Client: The target is biotin synthase from Lactobacillales: MENLFEPCVPLTKTTCLEILKDKTNLWGYYAQALQLKTNKSQNIIRLNTLLNAKSGLCREDCGYCAQSKKSSATIETYGLLPKKEIIRKALIAKKNHSSVFCIALSGTRPSKKEIHLLGEAIQTIKSIMSIEICLSIGLVTEEQIDYLKSCGVDRLNHNLNTSRDNYPNITTTHSYDDRLETLNKLRQHEMNICSGFICGMGETDEQLVDLAFDLKDQEPYSVPVNFLLPIAGTMFEEHNELTPMKCLKILTMLRLLFPATELRVSAGREFHLGELQPFALLIVDSIFLGNYLTEKGAPISEDQKMLDRLGLVVAGVCDEE

The starting binder is: GLERIERVLAEYAKANPLAAEYLLEVVREDPPDDTIFTLEQTAVFYPDFAKYYEEVLNLYLNR

A model of the two together, with the target as the first chain:
């Protein structure tokens, strides 16, 4: 018997662009995406918690970021949280059924002292609970990658953020190739890579497809998808280019392009998807609960209620074994 | 009080020195509600602490 919705050949850029521009056949592509997700993991969804463990004080000029040196956004700024606080946040994340605890630090690169504190916190977390640890901490040396792996870090996040051609419009303090070089370094040290992007920063559909294919070439362990939140005091404070349908088309295309890779919806999920959020949740593998870096998210209980109503099963909940 | 908790956690440290050090810092420095939460959740997620949990909690509540 044949699978009714299985593609016969790998997706091309032309097909991906058709999905993004399609006005009449989105639901055909969506049905294929739903079948792929069902084949991969049925109705299971994984939860992630993000801790912004150091806020502000960044020397980069990224236009989307409230923490950059060029930002006039009003944000809470603080140095790296104490080890005890990081561990307590991990306990809370575990209690809320997160499979992944993600720790983010603002800035271009962590100091040696910050790396050591993170390593000690992670060793302790791993000694008292089963949870995956993902770090988003900027540039690290090869020795620091090996150290962090030895402490129990499961993934490092280093997004491509936007397309090669759009990248100079977003930041001037580093380049798209700098990010690719970092991903190559992580891969050479056999670190699991989380790499994705932020939609809604002025990129064209063609640029978004080019980015998705560059990302596919990096062979990521997980692909986080962010939808730009317009933050007062940033380059994008007045930008609201995304529609619910556009966001769902992007996720549909990505599910088809990444049939076996973890697809995660991160920042901007509730704000941009609106009434289409249920459809997005049925084709992705994971979501963030609560906060995006410097912005508050929806209450965790509201997300849990929505997952229940959709018949989605949170990984690791109601596990009798 | 605290000296008795320290002795119980010193025994636990033979099995898990990192967790014992963390819990001792919490008992010494954190507010009561945070301490109780931490002790409880550690016992839930890591069964080898569970057999120490009731003794540590009782000593903490009675200090």
């Amino acid at each position: 018997m044949e699978n009714l919705f299985e593609p016969c050949v790998p997706l091309t850029k032309t097909t991906c662009l058709e999905i993004l521009k399609d006005k009449t056949n989105l639901w055909g592509y969506y049905a294929q995406a739903l079948q792929l997700k069902t084949n991969k993991s049925q109705n299971i969804i994984r939860l992630n918690t993000l801790l912004n463990a150091k806020s502000g004080l960044c020397r980069e000029d990224c236009g989307y970021c409230a923490q950059s040196k060029k930002s006039s956004a009003t944000i809470e700024t603080y140095g790296l949280l104490p080890k005890k606080e990081i561990i307590r946040k991990a306990l809370i994340a575990k209690k809320n059924h997160s499979s992944v605890f993600c720790i983010a630090l603002s800035g271009t690169r962590p100091s040696k002292k910050e790396i050591h504190l993170l390593g000690e916190a992670i060793q302790t977390i791993k000694s008292i609970m089963s949870i995956e640890i993902c770090l988003s901490i900027g540039l690290v040396t090869e020795e620091q990658i090996d150290y962090l792996k030895s402490c129990g870090v499961d993934r490092l996040n280093h997004n491509l953020n936007t397309s090669r051609d759009n990248y100079p419009n977003i930041t001037t303090t580093h380049s798209y190739d700098d990010r690719l070089e970092t991903l190559n370094k992580l891969r050479q040290h056999e670190m699991n890579i989380c790499s994705g992007f932020i939609c809604g920063m002025g990129e064209t559909d063609e640029q978004l497809v080019d980015l998705a294919f560059d990302l596919k070439d990096q062979e990521p362990y997980s692909v986080p998808v962010n939808f730009l939140l317009p933050i007062a005091g940033t380059m994008f404070e007045e930008h609201n280019e995304l529609t619910p349908m556009k966001c769902l088309k992007i996720l549909t295309m990505l599910r088809l392009l990444f049939p076996a890779t973890e697809l995660r919806v991160s920042a901007g999920r509730e704000f941009h998807l609106g009434e289409l959020q249920p459809f997005a949740l049925l084709i992705v593998d994971s979501i963030f609960l609560g906060n995006y870096l410097t912005e508050k998210g929806a209450p965790i209980s509201e997300d849990q209620k929505m997952l229940d109503r959709l018949g989605l099963v949170v990984a690791g909940v109601c596990d009798e074994e | 009080g605290l000296e008795r908790i320290e002795r119980v956690l010193a025994e636990y440290a033979k099995a898990n020195p990192l967790a014992a050090e963390y819990l001792l810092e919490v008992v010494r420095e954190d507010p009561p509600d945070d301490t109780i939460f931490t002790l409880e959740q550690t016992a839930v997620f890591y069964p080898d602490f569970a057999k120490y949990y009731e003794e540590v909690l009782n000593l903490y509540l009675n200090r």

Consultant: All structures and binding outcomes here are computed, not measured.

Client: In which direction does the binder mutation L18I shift affinity?

Consultant: Neither; predicted affinity is about the same, so L18 stays. In the binder's second helix, leucine touches the target's Q123, while isoleucine meets T124 and S127 instead. A similarly sized hydrophobic side chain seems to trade one contact for others.

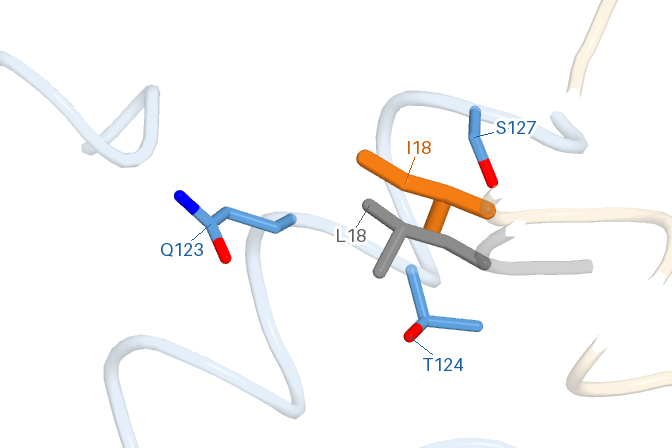
L18I beside the target's Q123, T124 and S127, with the old side chain gray, the new one orange and target residues blue. Throughout, dashed lines are the polar contacts of just the one model drawn; the text goes by what most predictions agree on, which may be fewer bonds.

Client: True or false: N16R strengthens binding.

Consultant: False; predicted binding weakens. This loop asparagine hydrogen-bonds to the backbone of the target's S127. The arginine variant has no reliable modelled position, but its long side chain may be unable to reproduce that short link.

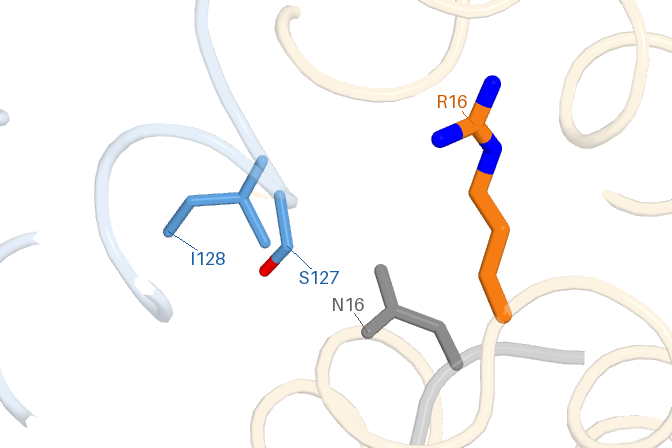
N16R near the target's S127 and I128.

Client: Does Q41M improve, impair or maintain binding?

Consultant: It is predicted to improve it, making this the best design so far. In the binder's third helix, glutamine touches only the target's K95. Methionine also reaches L91, although the binder's T38 loses contact there. A flexible nonpolar chain plausibly suits leucine and the hydrocarbon stem of lysine.

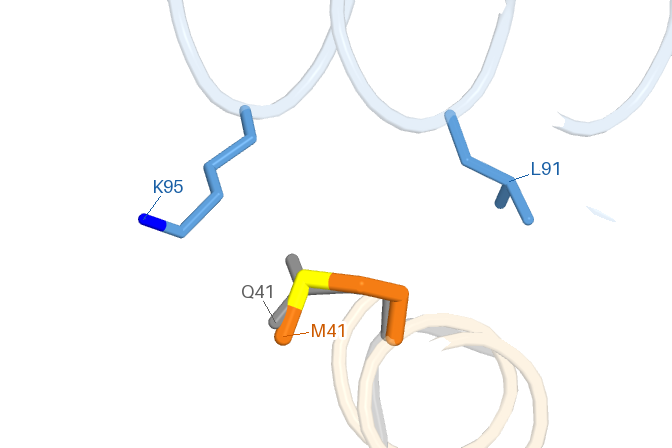
Q41M with the target's L91 and K95.

Client: How would F45Y change the interaction?

Consultant: It would weaken it greatly, by prediction. F45, in the third helix, rests against the target's L91, K94 and K95. The tyrosine variant cannot be placed with confidence; its added hydroxyl may be hard to accommodate there.

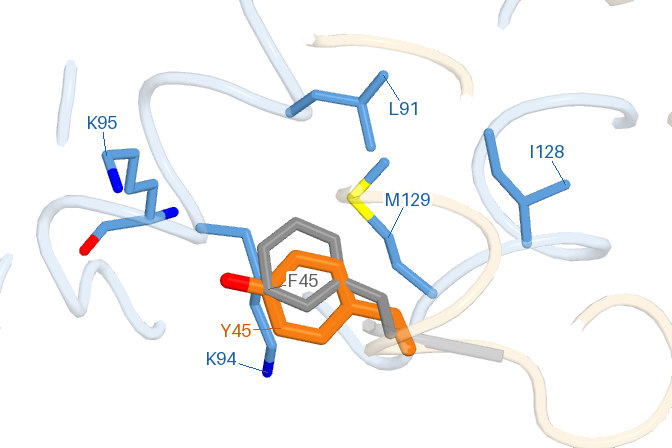
F45Y among the target's L91, K94, K95, I128 and M129.

Client: Which way does D34S move affinity?

Consultant: Upward in the prediction, so D34S joins Q41M in the best design so far. The third-helix aspartate lies against the target's R88, which serine only grazes. The binder's A19 and Y22 gain contact with the target's I128, so the smaller residue may let the binder settle more favorably.

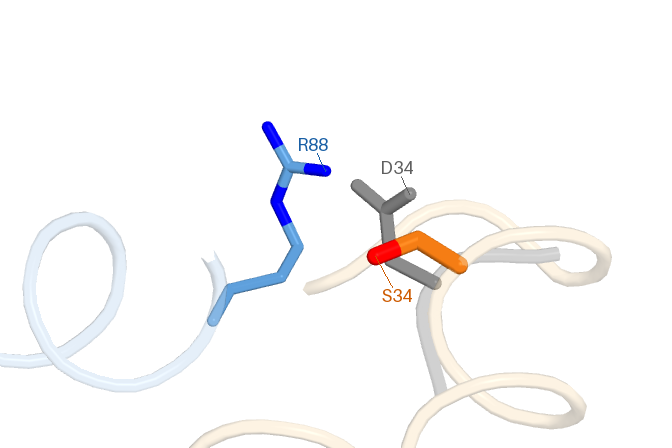
D34S beside the target's R88.

Client: True or false: the reversal M41Q strengthens binding.

Consultant: False; predicted binding is far weaker, so methionine stays. Glutamine keeps the target's K95 but loses L91. The binder's N16 and L18 also lose contacts with S127, and A19 with I128, suggesting that methionine helps seat the wider interface.

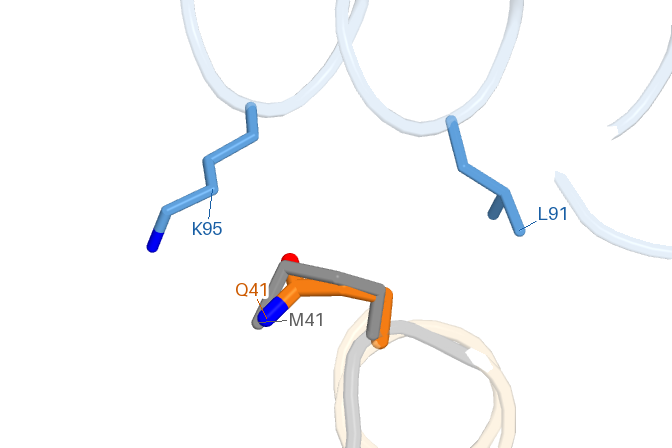
M41Q with the target's L91 and K95.

Client: What is your estimate for F37L?

Consultant: It likely impairs binding severely. The third-helix phenylalanine spans the target's L91, I92 and K95, whereas leucine just brushes K95. The binder's L18 also loses S127, and A19 and Y22 lose I128. Leucine appears too small to cover this patch.

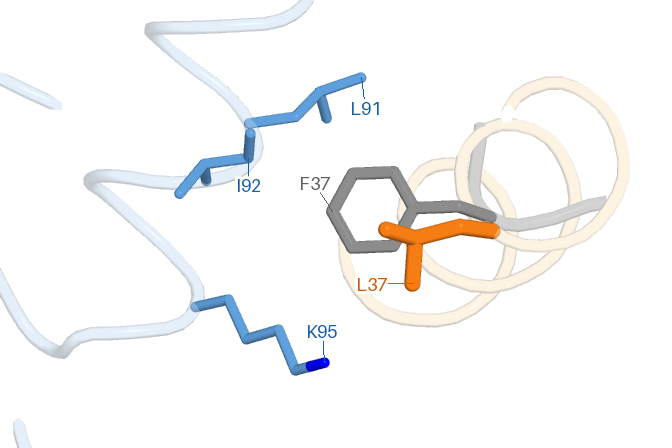
F37L facing the target's L91, I92 and K95.

Client: How would L18A affect the interaction?

Consultant: It is expected to weaken it sharply. In the best design so far, L18 touches the target's Q123, T124 and S127. No dependable arrangement emerges with alanine, whose methyl group probably lacks the reach that leucine and isoleucine share.

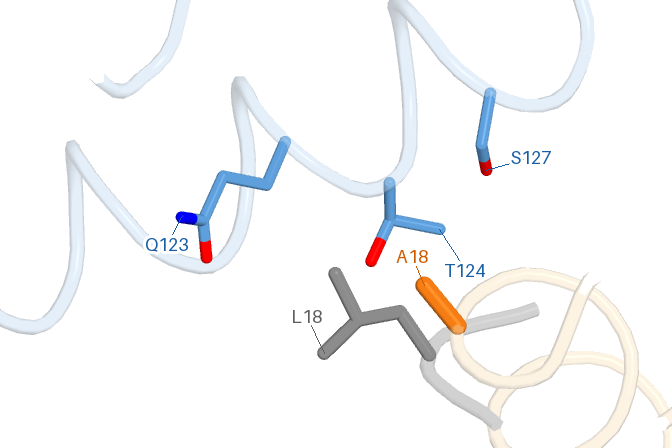
L18A beside the target's Q123, T124 and S127.

Client: In which direction does E29M shift affinity?

Consultant: Steeply downward, as modelled. E29, in the second helix, forms a salt bridge with the target's K84. The variant's placement is uncertain, but neutral methionine cannot pair with that positive charge, which may explain the drop.

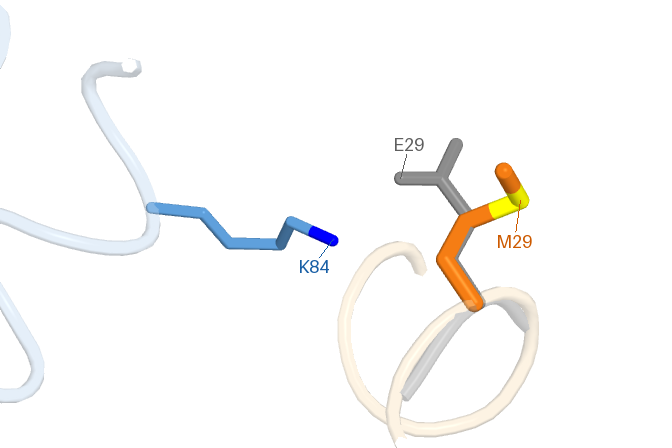
E29M near the target's K84, with the variant laid onto the earlier design's pose.

Client: True or false: F37Y strengthens binding.

Consultant: False; computed binding is much weaker, and the complex has no reliable structure. Tyrosine retains the ring that covers the target's L91, I92 and K95 but adds a polar hydroxyl. Together with F37L, this suggests a need for both size and nonpolar character.

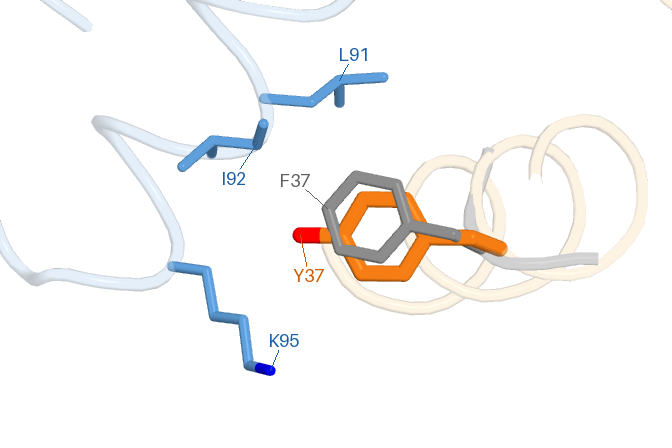
F37Y with the target's L91, I92 and K95.

Client: Does F45W improve, impair or maintain binding?

Consultant: It likely impairs it badly. F45 now contacts the target's M129 as well as L91, K94 and K95. Tryptophan leaves the binder's position unresolved; its double ring may be too bulky for that space.

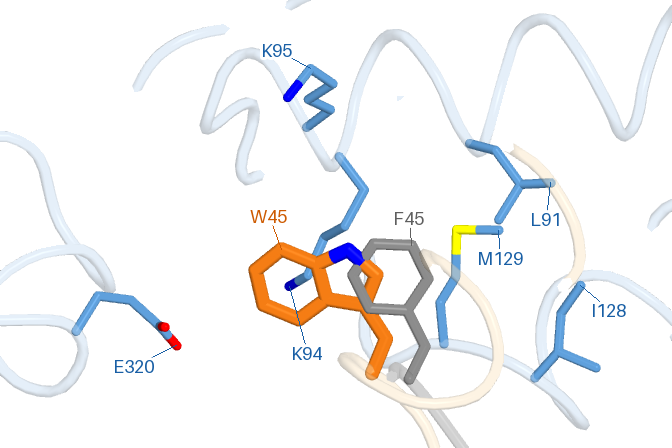
F45W among the target's L91, K94, K95, I128 and M129.

Client: How would Y22M change the interaction?

Consultant: The prediction is that it would weaken it. This second-helix tyrosine spreads over the target's K84, I87, L91, T124 and I128; methionine retains only I87 and T124. The binder's D30 gains a contact with K84, but L18 loses S127 and A19 loses I128. Methionine may support its neighbors less well.

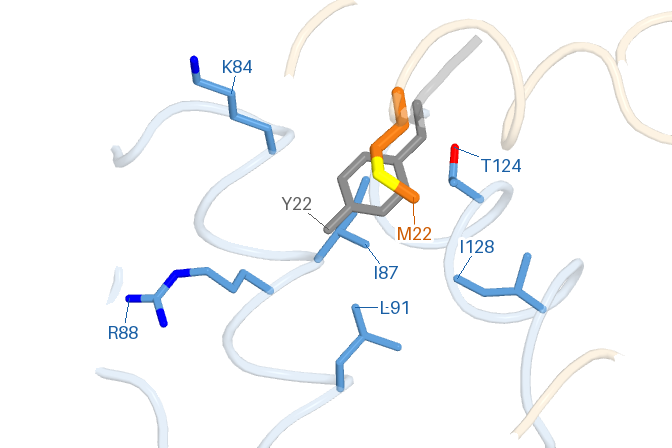
Y22M facing the target's K84, I87, L91, T124 and I128.

Client: Which way does F45M move affinity?

Consultant: Far downward in the prediction, with no trustworthy placement of the binder. Methionine is nonpolar like phenylalanine, so that property alone seems insufficient against the target's L91, K94, K95 and M129. Its flexible, unbranched chain may fill the space poorly.

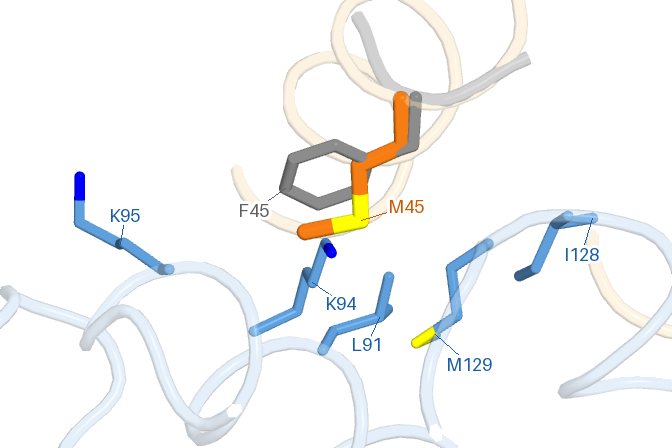
F45M with the target's L91, K94, K95, I128 and M129.

Client: True or false: L18Y strengthens binding.

Consultant: False; modelled binding gets weaker. Tyrosine keeps the target's Q123 and T124 but loses S127, while the binder's T42 gains I128. With alanine apparently too small and tyrosine perhaps too large, a medium branched side chain seems to fit best.

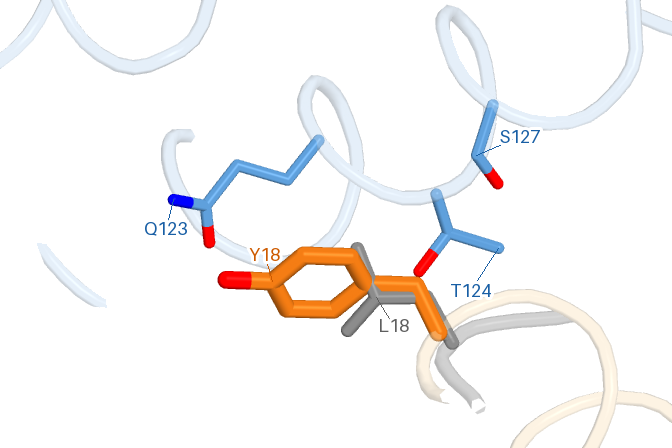
L18Y beside the target's Q123, T124 and S127.

Client: What is your estimate for Y46N?

Consultant: It likely improves binding greatly, and it enters the best design so far. In the loop after the third helix, tyrosine simply leans on the target's I128. Asparagine keeps that contact and hydrogen-bonds to the backbone of S127. The binder's T42 gains I128, while L18 loses S127. The short amide plausibly anchors the loop by satisfying an exposed backbone group.

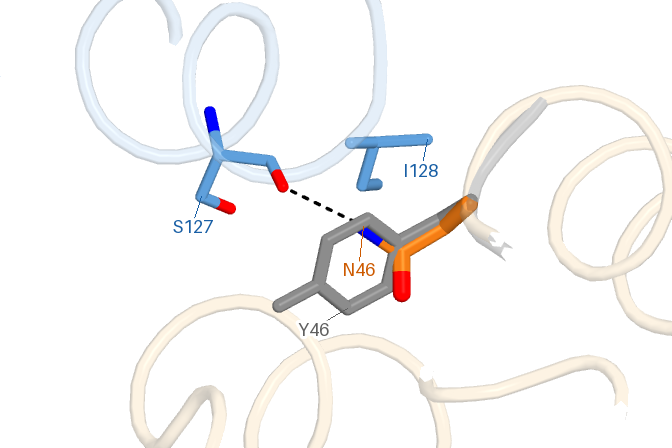
Y46N with the target's S127 and I128.

Client: How would Y22L affect the interaction?

Consultant: It likely wouldn't change it much, so Y22 stays. Leucine keeps the target's I87 and T124 but gives up K84 and I128, while the binder's L18 gains T124. Methionine touches the same target residues yet fares worse, so those contacts don't explain the difference. Side-chain shape or the presence of N46 might.

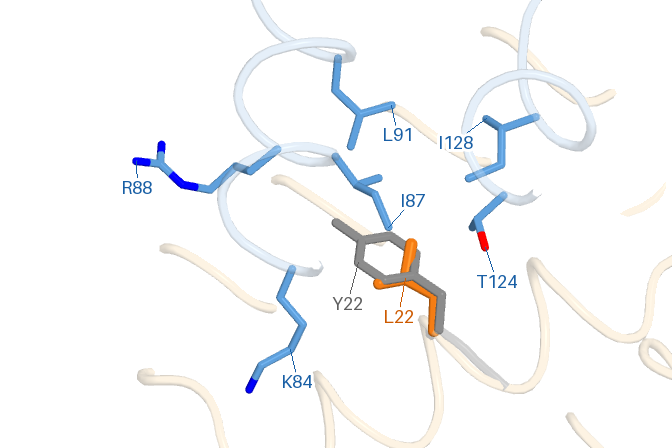
Y22L facing the target's K84, I87, T124 and I128.

Client: In which direction does F45L shift affinity?

Consultant: Neither; predicted affinity is essentially unchanged, and F45 stays. Leucine keeps the target's K94 and M129, exchanging L91 and K95 for I128. The binder's L18 gains T124, Y22 gains L91 and V26 gains K84, while T42 loses I128. These shifts may compensate. A ring thus seems dispensable, though leucine is the only replacement here tested alongside N46.

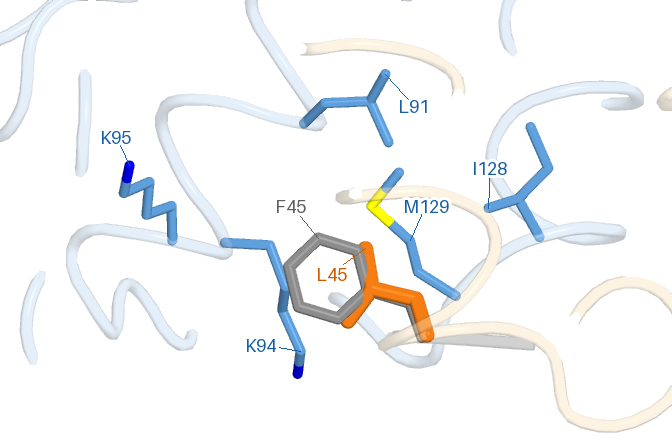
F45L among the target's L91, K94, K95, I128 and M129.

Client: Which design is best overall?

Consultant: D34S+Q41M+Y46N, with a confidently modelled interface and far better predicted binding than the start: GLERIERVLAEYAKANPLAAEYLLEVVREDPPDSTIFTLEMTAVFNPDFAKYYEEVLNLYLNR

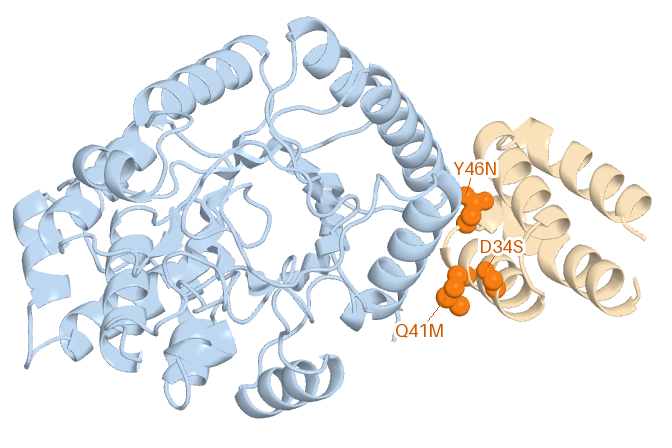
The final complex, with the target pale blue, the binder pale orange and the side chains of D34S+Q41M+Y46N as orange spheres.

Client: What does this target want from a binder?

Consultant: The predictions favor nonpolar coverage of the target's L91, I92 and the stems of K94 and K95, supplied by the binder's F37, M41 and F45, with leucine tolerated at 45 alongside N46. Toward the target's I87, Q123 and T124, they favor leucine or isoleucine at binder position 18 and tyrosine or leucine at 22.

Around this core, they favor short amides at binder positions 16 and 46 to hydrogen-bond with the target's S127 backbone, an acidic residue at 29 to pair with K84, and serine over aspartate at 34.

They argue against arginine at 16, alanine or tyrosine at 18, methionine at 22 or 29, leucine or tyrosine at 37, glutamine at 41, and tyrosine, tryptophan or methionine at 45.